Mutations in an antibody Fv designed against a RiboL-PSP-HEPN domain-containing protein

The target is a RiboL-PSP-HEPN domain-containing protein from Pseudomonadota, possibly a single domain of it (its residues carry no prefix): MTDERLRIPIDDPYLHALGLAIVAFARLEWNASYCCERLEPGYIATIEPRRKTAGKIASDLVKMVAAVTDPVLRGAIAEPADEFKALVEDRNGLLHGKPATALNGDQRLFRGGHEWSIPEVNELADAFVRTSLKLNALLYNELAAL

The starting Fv, with heavy (H:) and light (L:) chains each numbered sequentially: VH: QVQLQQPGTDLVKPGASVKLSCKASGYTFTVLYSHWVKQRPGQGLEWIGNIFLKEDRVNQNEKFKNKATLTVDKSSSTAYMHLSSLTSEDSAVYYCAIDIRGLAYWGQGTTLTVSS VL: DIVMTQSQKFMSTSVGDRVSVTCKASQNIEYLVAWYQQKPGQSPKALIYSASKRFSGVPDRFTGSGSGTDFTLTISDVQSEDLTEYFCEQDLKRPYTFGGGTKLEIK

Predicted structure:
């Protein structure tokens, strides 16, 4: 099946994998934004007016975590916050990938000569989901009283 | 494609220190933690800690904070674990593993024997 | 620390059987459970992540299920090479912790 919006055909399994990654990242980003809100009330209201990117939200979260004085709380948030910041870089590598024809003839996205294959896109999406779950759990536990 | 290279064995005296290595290759993601896991003979698995391969960010099991020090050489993608003040309870197989969506890739383990 | 409990240390089974290995978390860990297989003298091998998803190359006879606190690894049509040890692990909160292991043995 081809869609006329695609000048060069892309297989449905690849589009499915990309779509899942996009949705998984959106959920991750918003869980991170809610963590920022719990650490600094009013944070979410600044996202649209300041045109904050996911990268800016990630760096803001890491800075907020570094300022947390309770070492137990700081430790609980730091790892998923660092994961989110690194995952923004990987998301950018996928979304800014160069469309090209892979060796087997399929249209794929490439970063620096490396193919974003279906398995790798799916691995990235799974990483988004896991870090999103870690941040979400913080919202209902360590960050619930803030 | 991800591969983890660990030395096979090390024999050390009580009270000494040892530095274990784990060389990672074949990965493409920036968010990769190298985990260290201890397994004593005939026993289960115990998480020691992890280190972010691209940065010097360490998360460690509090139980090991005075025993193990985790470092990374970013240029060679090699993680290190320094174990100090060795006793017979430190005799174990030490695994490194790469975390992407769980501990997907494991090294073959380094068998450490602490013996007088 | 989140305690992962595998209540049976040993389980007897036969080739061709269906067997279920259980793991209980001391608190809600969502779906963040992994299962590993370890043969004698070998490093652990990843089987299941996120409670129910198979790692690449893992046979279909391995299935994972559960959420919250109760998790199960089910092996259908047990093969002789499956008669070894299985560990669960939570990766929601550090320190990350493993169950004590369950060894499958010939009945």
């Amino acid at each position: 099946m081809t869609d006329e919006r695609l000048r060069i055909p892309i297989d449905d399994p690849y589009l499915h994998a990309l779509g899942l990654a996009i949705v998984a990242f959106a959920r991750l980003e918003w869980n991170a934004s809610y963590c920022c809100e719990r650490l600094e009330p009013g944070y979410i209201a600044t996202i649209e007016p300041r045109r904050k990117t996911a990268g800016k939200i990630a760096s803001d979260l890491v800075k907020m975590v570094a300022a947390v004085t309770d070492p137990v709380l700081r430790g609980a948030i730091a790892e998923p916050a660092d994961e989110f910041k690194a995952l923004v870089e990987d998301r950018n590598g996928l979304l800014h990938g160069k469309p090209a024809t892979a060796l087997n003839g399929d249209q794929r996205l490439f970063r620096g000569g490396h193919e974003w294959s279906i398995p790798e896109v799916n691995e990235l999406a799974d990483a988004f989901v896991r870090t999103s779950l870690k941040l979400n759990a913080l919202l209902y536990n360590e960050l619930a009283a803030l | 494609q991800v591969q983890l290279q660990q030395p096979g064995t090390d024999l050390v005296k009580p009270g000494a220190s040892v530095k274990l290595s784990c060389k990672a290759s074949g990965y493409t993601f920036t968010v990769l933690y190298s985990h260290w896991v201890k397994q004593r003979p005939g026993q289960g698995l115990e998480w020691i800690g992890n280190i972010f391969l691209k940065e010097d960010r360490v998360n460690q099991n509090e139980k090991f904070k005075n025993k193990a020090t985790l470092t990374v050489d970013k240029s060679s993608s090699t993680a290190y674990m320094h174990l100090s003040s060795l006793t017979s309870e430190d005799s174990a197989v030490y695994y490194c593993a790469i975390d992407i969506r769980g501990l997907a890739y494991w090294g073959q383990g380094t068998t450490l024997t602490v013996s007088s | 620390d989140i305690v992962m409990t595998q209540s049976q240390k040993f389980m007897s089974t036969s080739v061709g059987d269906r067997v279920s290995v259980t793991c209980k978390a001391s608190q809600n860990i969502e779906y963040l459970v992994a299962w590993y297989q370890q043969k004698p003298g070998q490093s652990p091998k990843a089987l299941i992540y996120s409670a129910s998803k198979r790692f690449s190359g893992v046979p279909d006879r391995f299935t994972g299920s559960g959420s919250g606190t109760d998790f199960t690894l089910t092996i259908s049509d047990v093969q002789s090479e499956d008669l070894t040890e299985y560990f669960c692990e939570q990766d929601l909160k550090r320190p990350y912790t493993f169950g004590g292991g369950t060894k499958l043995e010939i009945k």

All structures and outcomes here were computed by prediction, and none was confirmed by experiment.

The first variant changed H:Thr30 to Ala in CDR-H1, where the threonine hydrogen-bonded to Asp90 and the backbone of Ala86. It came out ahead in the prediction and became the reference. Alanine kept a backbone hydrogen bond to Asp90 and packed against Ala86 and Glu89, suggesting that a methyl group suited this helix surface better than a hydroxyl did.

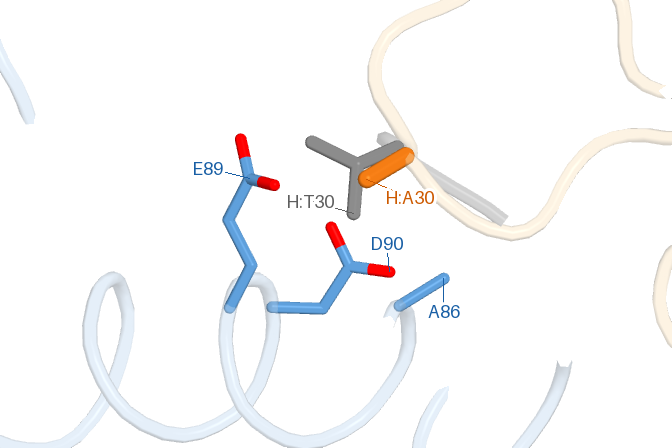
H:Thr30 to Ala beside Ala86, Glu89 and Asp90, with the old side chain gray, the new one orange and the target blue. In every panel, a dashed line is a polar contact in that particular model; the text goes by what most predictions agree on, which may be fewer bonds.

Next came H:Tyr33 to Trp, H:Asp99 to Gly and H:Ile100 to Leu. The tyrosine had rested on Glu79 and Glu83, while in CDR-H3 the aspartate paired with Arg130 and the isoleucine touched Glu123. The modelled interface deteriorated sharply. Tryptophan lay against Asp82 and leucine against Glu123 and Ala127, but glycine held no stable contact. Losing the salt bridge to Arg130 was a plausible cause, though it was not isolated.

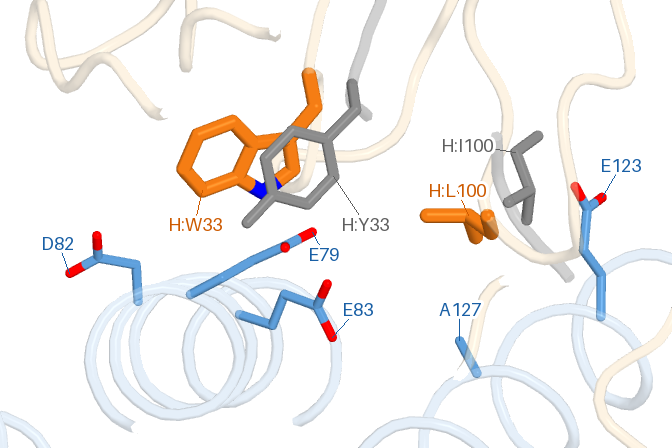
H:Ile100 to Leu and H:Tyr33 to Trp, with Glu79, Asp82, Glu83, Glu123 and Ala127.

L:Leu32 to Phe altered a CDR-L1 residue that packed against Arg130 and Leu133. This variant ranked far worse. The ring contacted Leu133 and Lys134 but left Arg130, and hydrogen bonds from H:Asn50 to Glu79 and from L:Tyr96 to Lys134 disappeared. The bulkier side chain probably disturbed the fit beyond its own site.

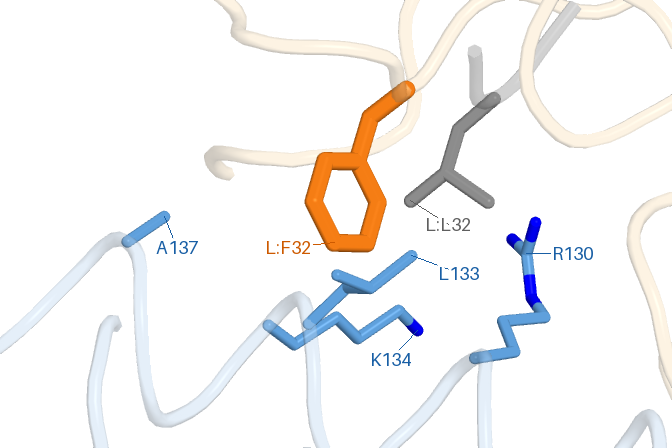
L:Leu32 to Phe near Arg130, Leu133, Lys134 and Ala137.

Another variant combined H:Val31 to Ala, H:Tyr33 to Trp and L:Arg94 to Val. H:Val31 had touched Glu83, Ala86 and Leu87, the tyrosine Glu79 and Glu83, and the CDR-L3 arginine had hydrogen-bonded to the Gly75 backbone. The modelled interface improved, and all three mutations entered the reference. Alanine stayed on Ala86 and Leu87, L:Val94 met Glu79, and tryptophan spanned Glu79 and Asp82 while hydrogen-bonding to Glu83. Trimming H:Val31 may have made room for the indole, which would explain why tryptophan fared differently here, but no mutation could be credited alone.

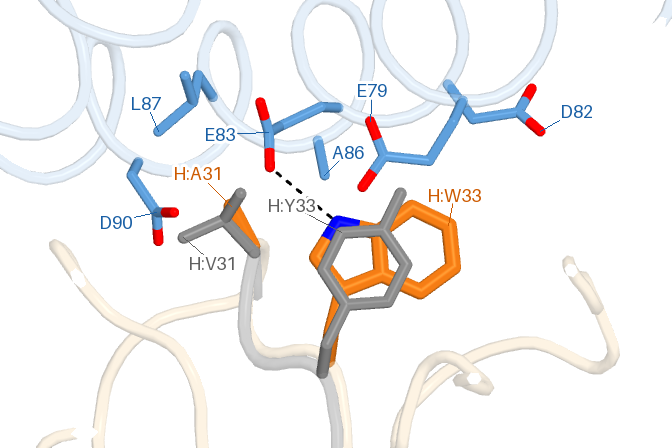
H:Val31 to Ala and H:Tyr33 to Trp, with Glu79, Asp82, Glu83, Ala86, Leu87 and Asp90.

In CDR-H2, H:Arg57 to Ser shortened a side chain that lay against Asp82. The variant fell far behind in the prediction, and the Fv could not be placed reliably. With no trustworthy contacts to inspect, the likeliest explanation was that this acidic spot needed arginine's reach and positive charge.

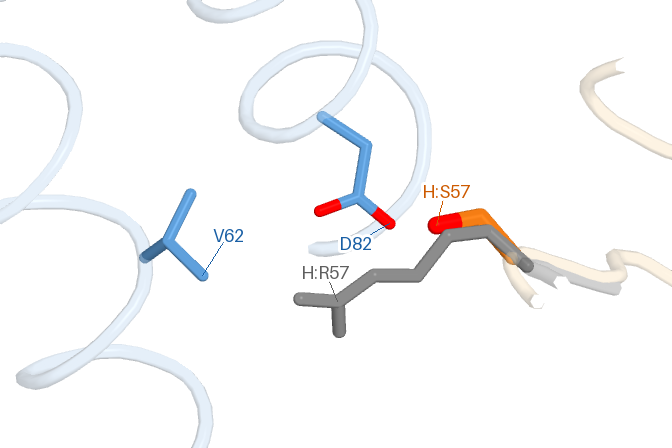
H:Arg57 to Ser, overlaid on the reference pose, with Val62 and Asp82.

H:Thr28 to Ile, H:Trp33 to Leu and H:Asn50 to Gly were then tried together. The threonine only grazed Asp90, Arg111 and Glu120, whereas the tryptophan covered Glu79 and Asp82 and bonded to Glu83, and the asparagine bonded to Glu79. The result ranked much worse, again without a dependable binding mode. Removing hydrogen-bond donors from this acidic helix may have been responsible.

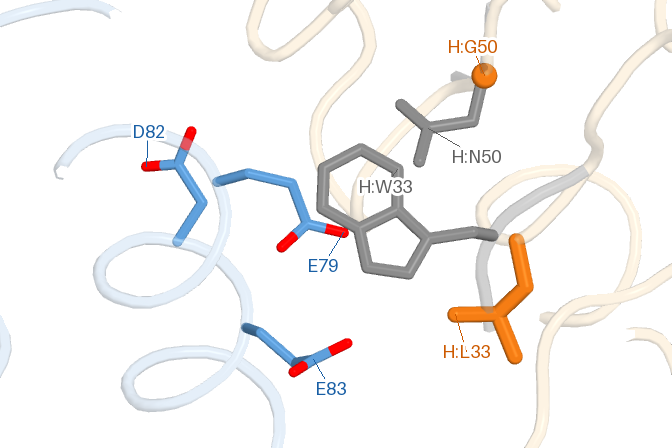
H:Trp33 to Leu and H:Asn50 to Gly, overlaid on the reference pose, with Glu79, Asp82 and Glu83.

H:Phe52 to Leu and L:Tyr31 to Ile replaced aromatic residues, the former on Asp82 and Ala86 and the latter on Leu133. This pair ranked better and was carried forward. Leucine retained Ala86 and isoleucine retained Leu133. Smaller aliphatic groups may have been enough for these nonpolar spots, although the contacts did not clearly explain the gain.

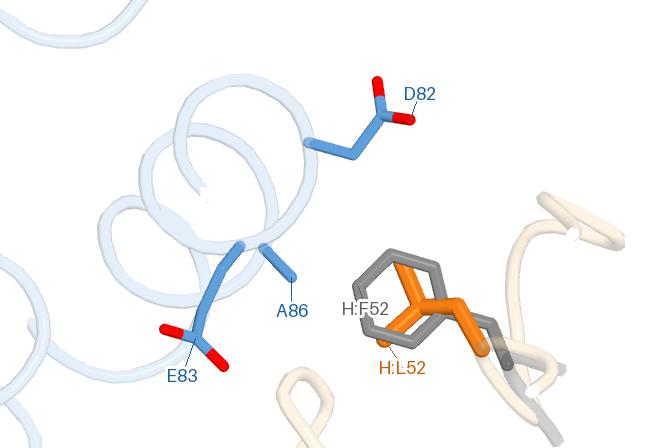
H:Phe52 to Leu beside Asp82, Glu83 and Ala86.

H:Phe29 to Tyr and H:Ala31 to Ser each added a hydroxyl. The phenylalanine sat among Asp90, Trp116, Glu120, Glu123 and Leu124, and the alanine on Ala86 and Leu87. The ranking was essentially unchanged, so the reference stayed. Tyrosine hydrogen-bonded to Glu123 and the Glu120 backbone, and serine kept alanine's contacts, but H:Trp33 lost its bond to Glu83. Gains and losses may have cancelled.

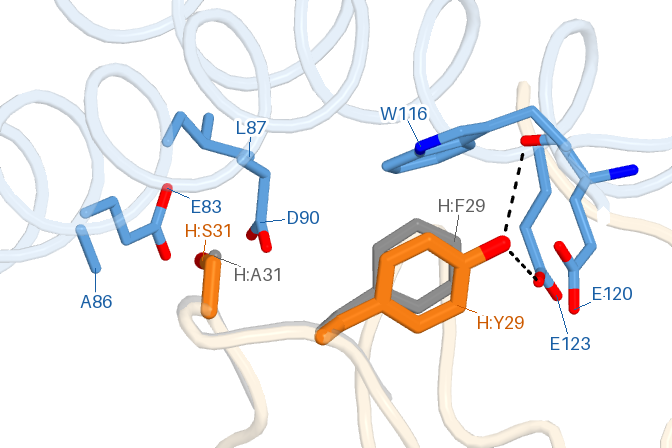
H:Phe29 to Tyr and H:Ala31 to Ser, with Ala86, Leu87, Asp90, Trp116, Glu120 and Glu123.

The next variant carried H:Phe29 to Leu, H:Ala30 to Leu and H:Leu52 to Met. The ring had filled its site by Trp116, the alanine touched Ala86, Glu89 and Asp90, and the leucine touched Ala86. It came out behind in the prediction. H:Leu29 reached only Trp116, H:Leu30 packed on Asp90 without the backbone hydrogen bond, and methionine added Asp82. An underfilled aromatic site and crowding at H:30 were both possible causes.

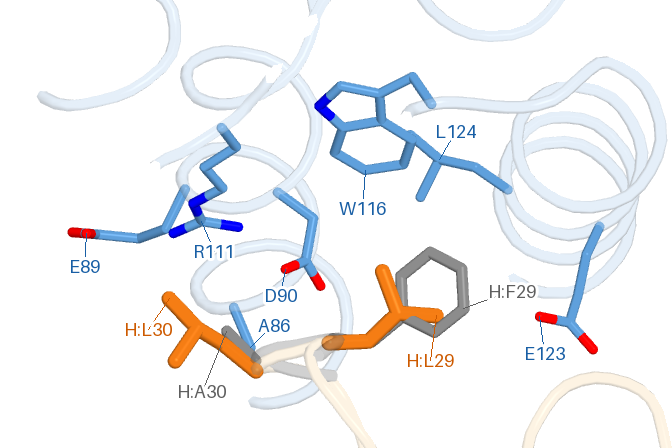
H:Phe29 to Leu and H:Ala30 to Leu, with Ala86, Glu89, Asp90, Trp116, Glu123 and Leu124.

H:Thr28 to Arg was paired with L:Lys53 to Tyr in CDR-L2. In the current reference, the threonine touched His114 and hydrogen-bonded to Glu120, and the lysine formed a salt bridge with Asp126. The modelled interface held about level, and neither mutation was kept. Arginine stayed on His114 and paired with Glu120, while tyrosine had no lasting contact, so one salt bridge may have offset the loss of another.

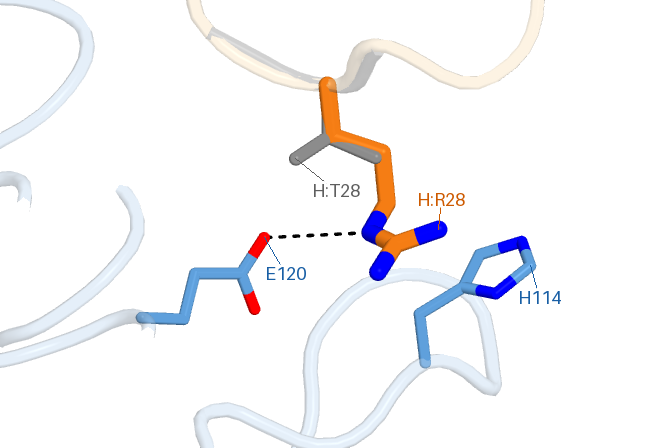
H:Thr28 to Arg beside His114 and Glu120.

H:Phe29 to Leu returned, now with H:Gly102 to Asn and L:Lys93 to His. The phenylalanine had packed between Asp90, Trp116 and Leu124, the glycine skimmed Arg130, and the lysine paired with Glu142. This combination ranked worse. Leucine touched only Asp90, asparagine still just brushed Arg130, and histidine met Ala76 and hydrogen-bonded to Glu142. Both variants with H:Leu29 had now shed packing and lost ground, pointing to a need for the ring without proving it.

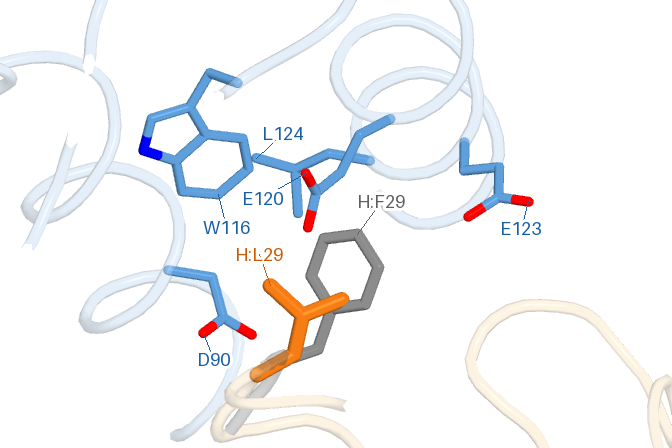
H:Phe29 to Leu among Asp90, Trp116, Glu120, Glu123 and Leu124.

H:Asn50 to Gly, H:Arg57 to Lys and L:Val94 to Ala changed the asparagine and valine that held Glu79 and the arginine salt-bridged to Asp82. The modelled interface deteriorated badly. None of the new residues kept a stable contact, and H:Trp33 came away from Asp82 and Glu83. Positive charge at H:57 was evidently not enough in this company, perhaps because the neighbouring support had gone too.

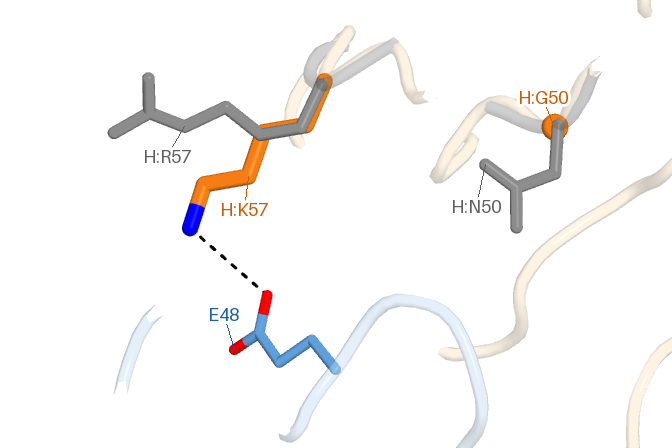
H:Arg57 to Lys and H:Asn50 to Gly near Glu48, with the reference binder overlaid on the variant's pose.

Then came H:Thr28 to Asp, H:Leu52 to Tyr and H:Arg101 to Ser. The threonine had contacted His114 and Glu120, the leucine Ala86, and the CDR-H3 arginine packed and formed salt bridges with Glu123 and Asp126. The variant landed far behind in the prediction. The pose shifted, and H:Phe29 lost Asp90, Trp116 and Glu123. Tyrosine kept Ala86, but aspartate disengaged and serine hardly reached the target. Repulsion from Glu120 and lost bulk at H:101 could both have contributed.

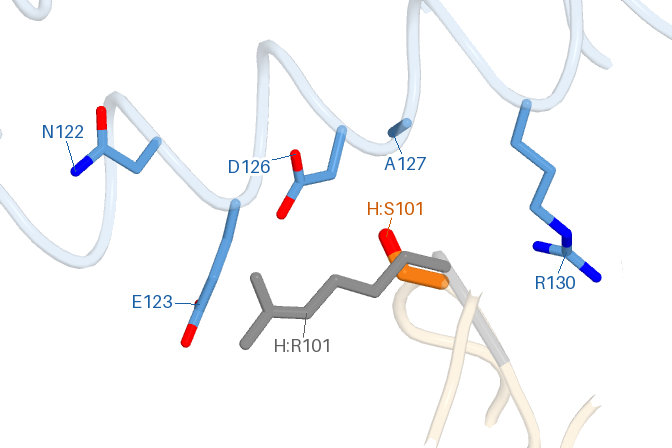
H:Arg101 to Ser, with Asn122, Glu123, Asp126, Ala127 and Arg130.

H:Glu55 to Leu, H:Arg101 to Ile and L:Tyr96 to Phe made three sites nonpolar. The glutamate had sat near the like-charged Glu89, the arginine paired with Glu123 and Asp126, and the tyrosine hydrogen-bonded to Glu79 and Lys134. The variant ranked about the same and was not adopted. Leucine packed on Lys85, isoleucine on Glu123, Asp126 and Arg130, and phenylalanine made only glancing contact, while H:Lys54 gained a salt bridge to Glu89. Relieved repulsion and new packing may have compensated for the lost polar bonds.

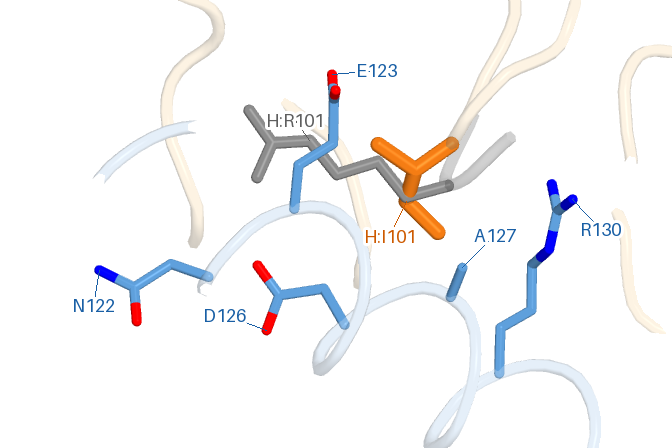
H:Arg101 to Ile, with Asn122, Glu123, Asp126, Ala127 and Arg130.

The best design was therefore the reference carrying H:Ala30, H:Ala31, H:Trp33, H:Leu52, L:Ile31 and L:Val94. It ranked far better than the start, with a confidently predicted interface.

Its sequence: VH: QVQLQQPGTDLVKPGASVKLSCKASGYTFAALWSHWVKQRPGQGLEWIGNILLKEDRVNQNEKFKNKATLTVDKSSSTAYMHLSSLTSEDSAVYYCAIDIRGLAYWGQGTTLTVSS VL: DIVMTQSQKFMSTSVGDRVSVTCKASQNIEILVAWYQQKPGQSPKALIYSASKRFSGVPDRFTGSGSGTDFTLTISDVQSEDLTEYFCEQDLKVPYTFGGGTKLEIK

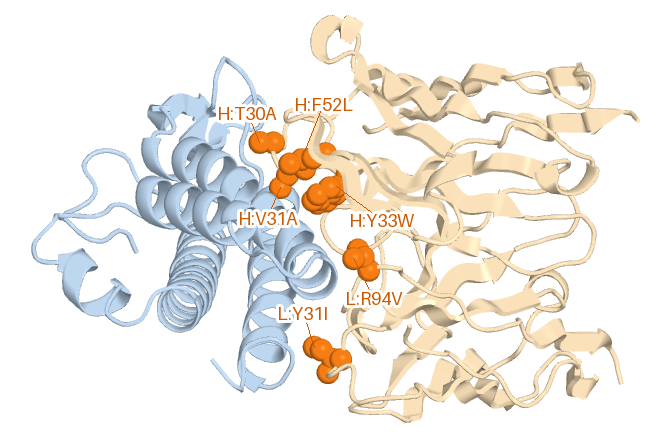
The final complex, with the target pale blue, the binder pale orange and the mutated side chains as orange spheres.

On the helix running from Glu79 to Asp90, the predictions favored small residues at H:30 and H:31, leucine at H:52, and a group of H:Trp33, H:Asn50 and H:Arg57 facing the acids, with L:Val94 alongside. They also favored an aromatic ring at H:29 beside Trp116, aliphatic L:31 and L:32 on Leu133, and keeping H:Asp99 opposite Arg130. H:101 appeared to need a substantial side chain, though not necessarily a charged one. The clearest things to avoid, each tested alone, were serine at H:57 and phenylalanine at L:32. Evidence from combined mutations also argued against leucine at H:29, glycine at H:50 or H:99, and an acid at H:28.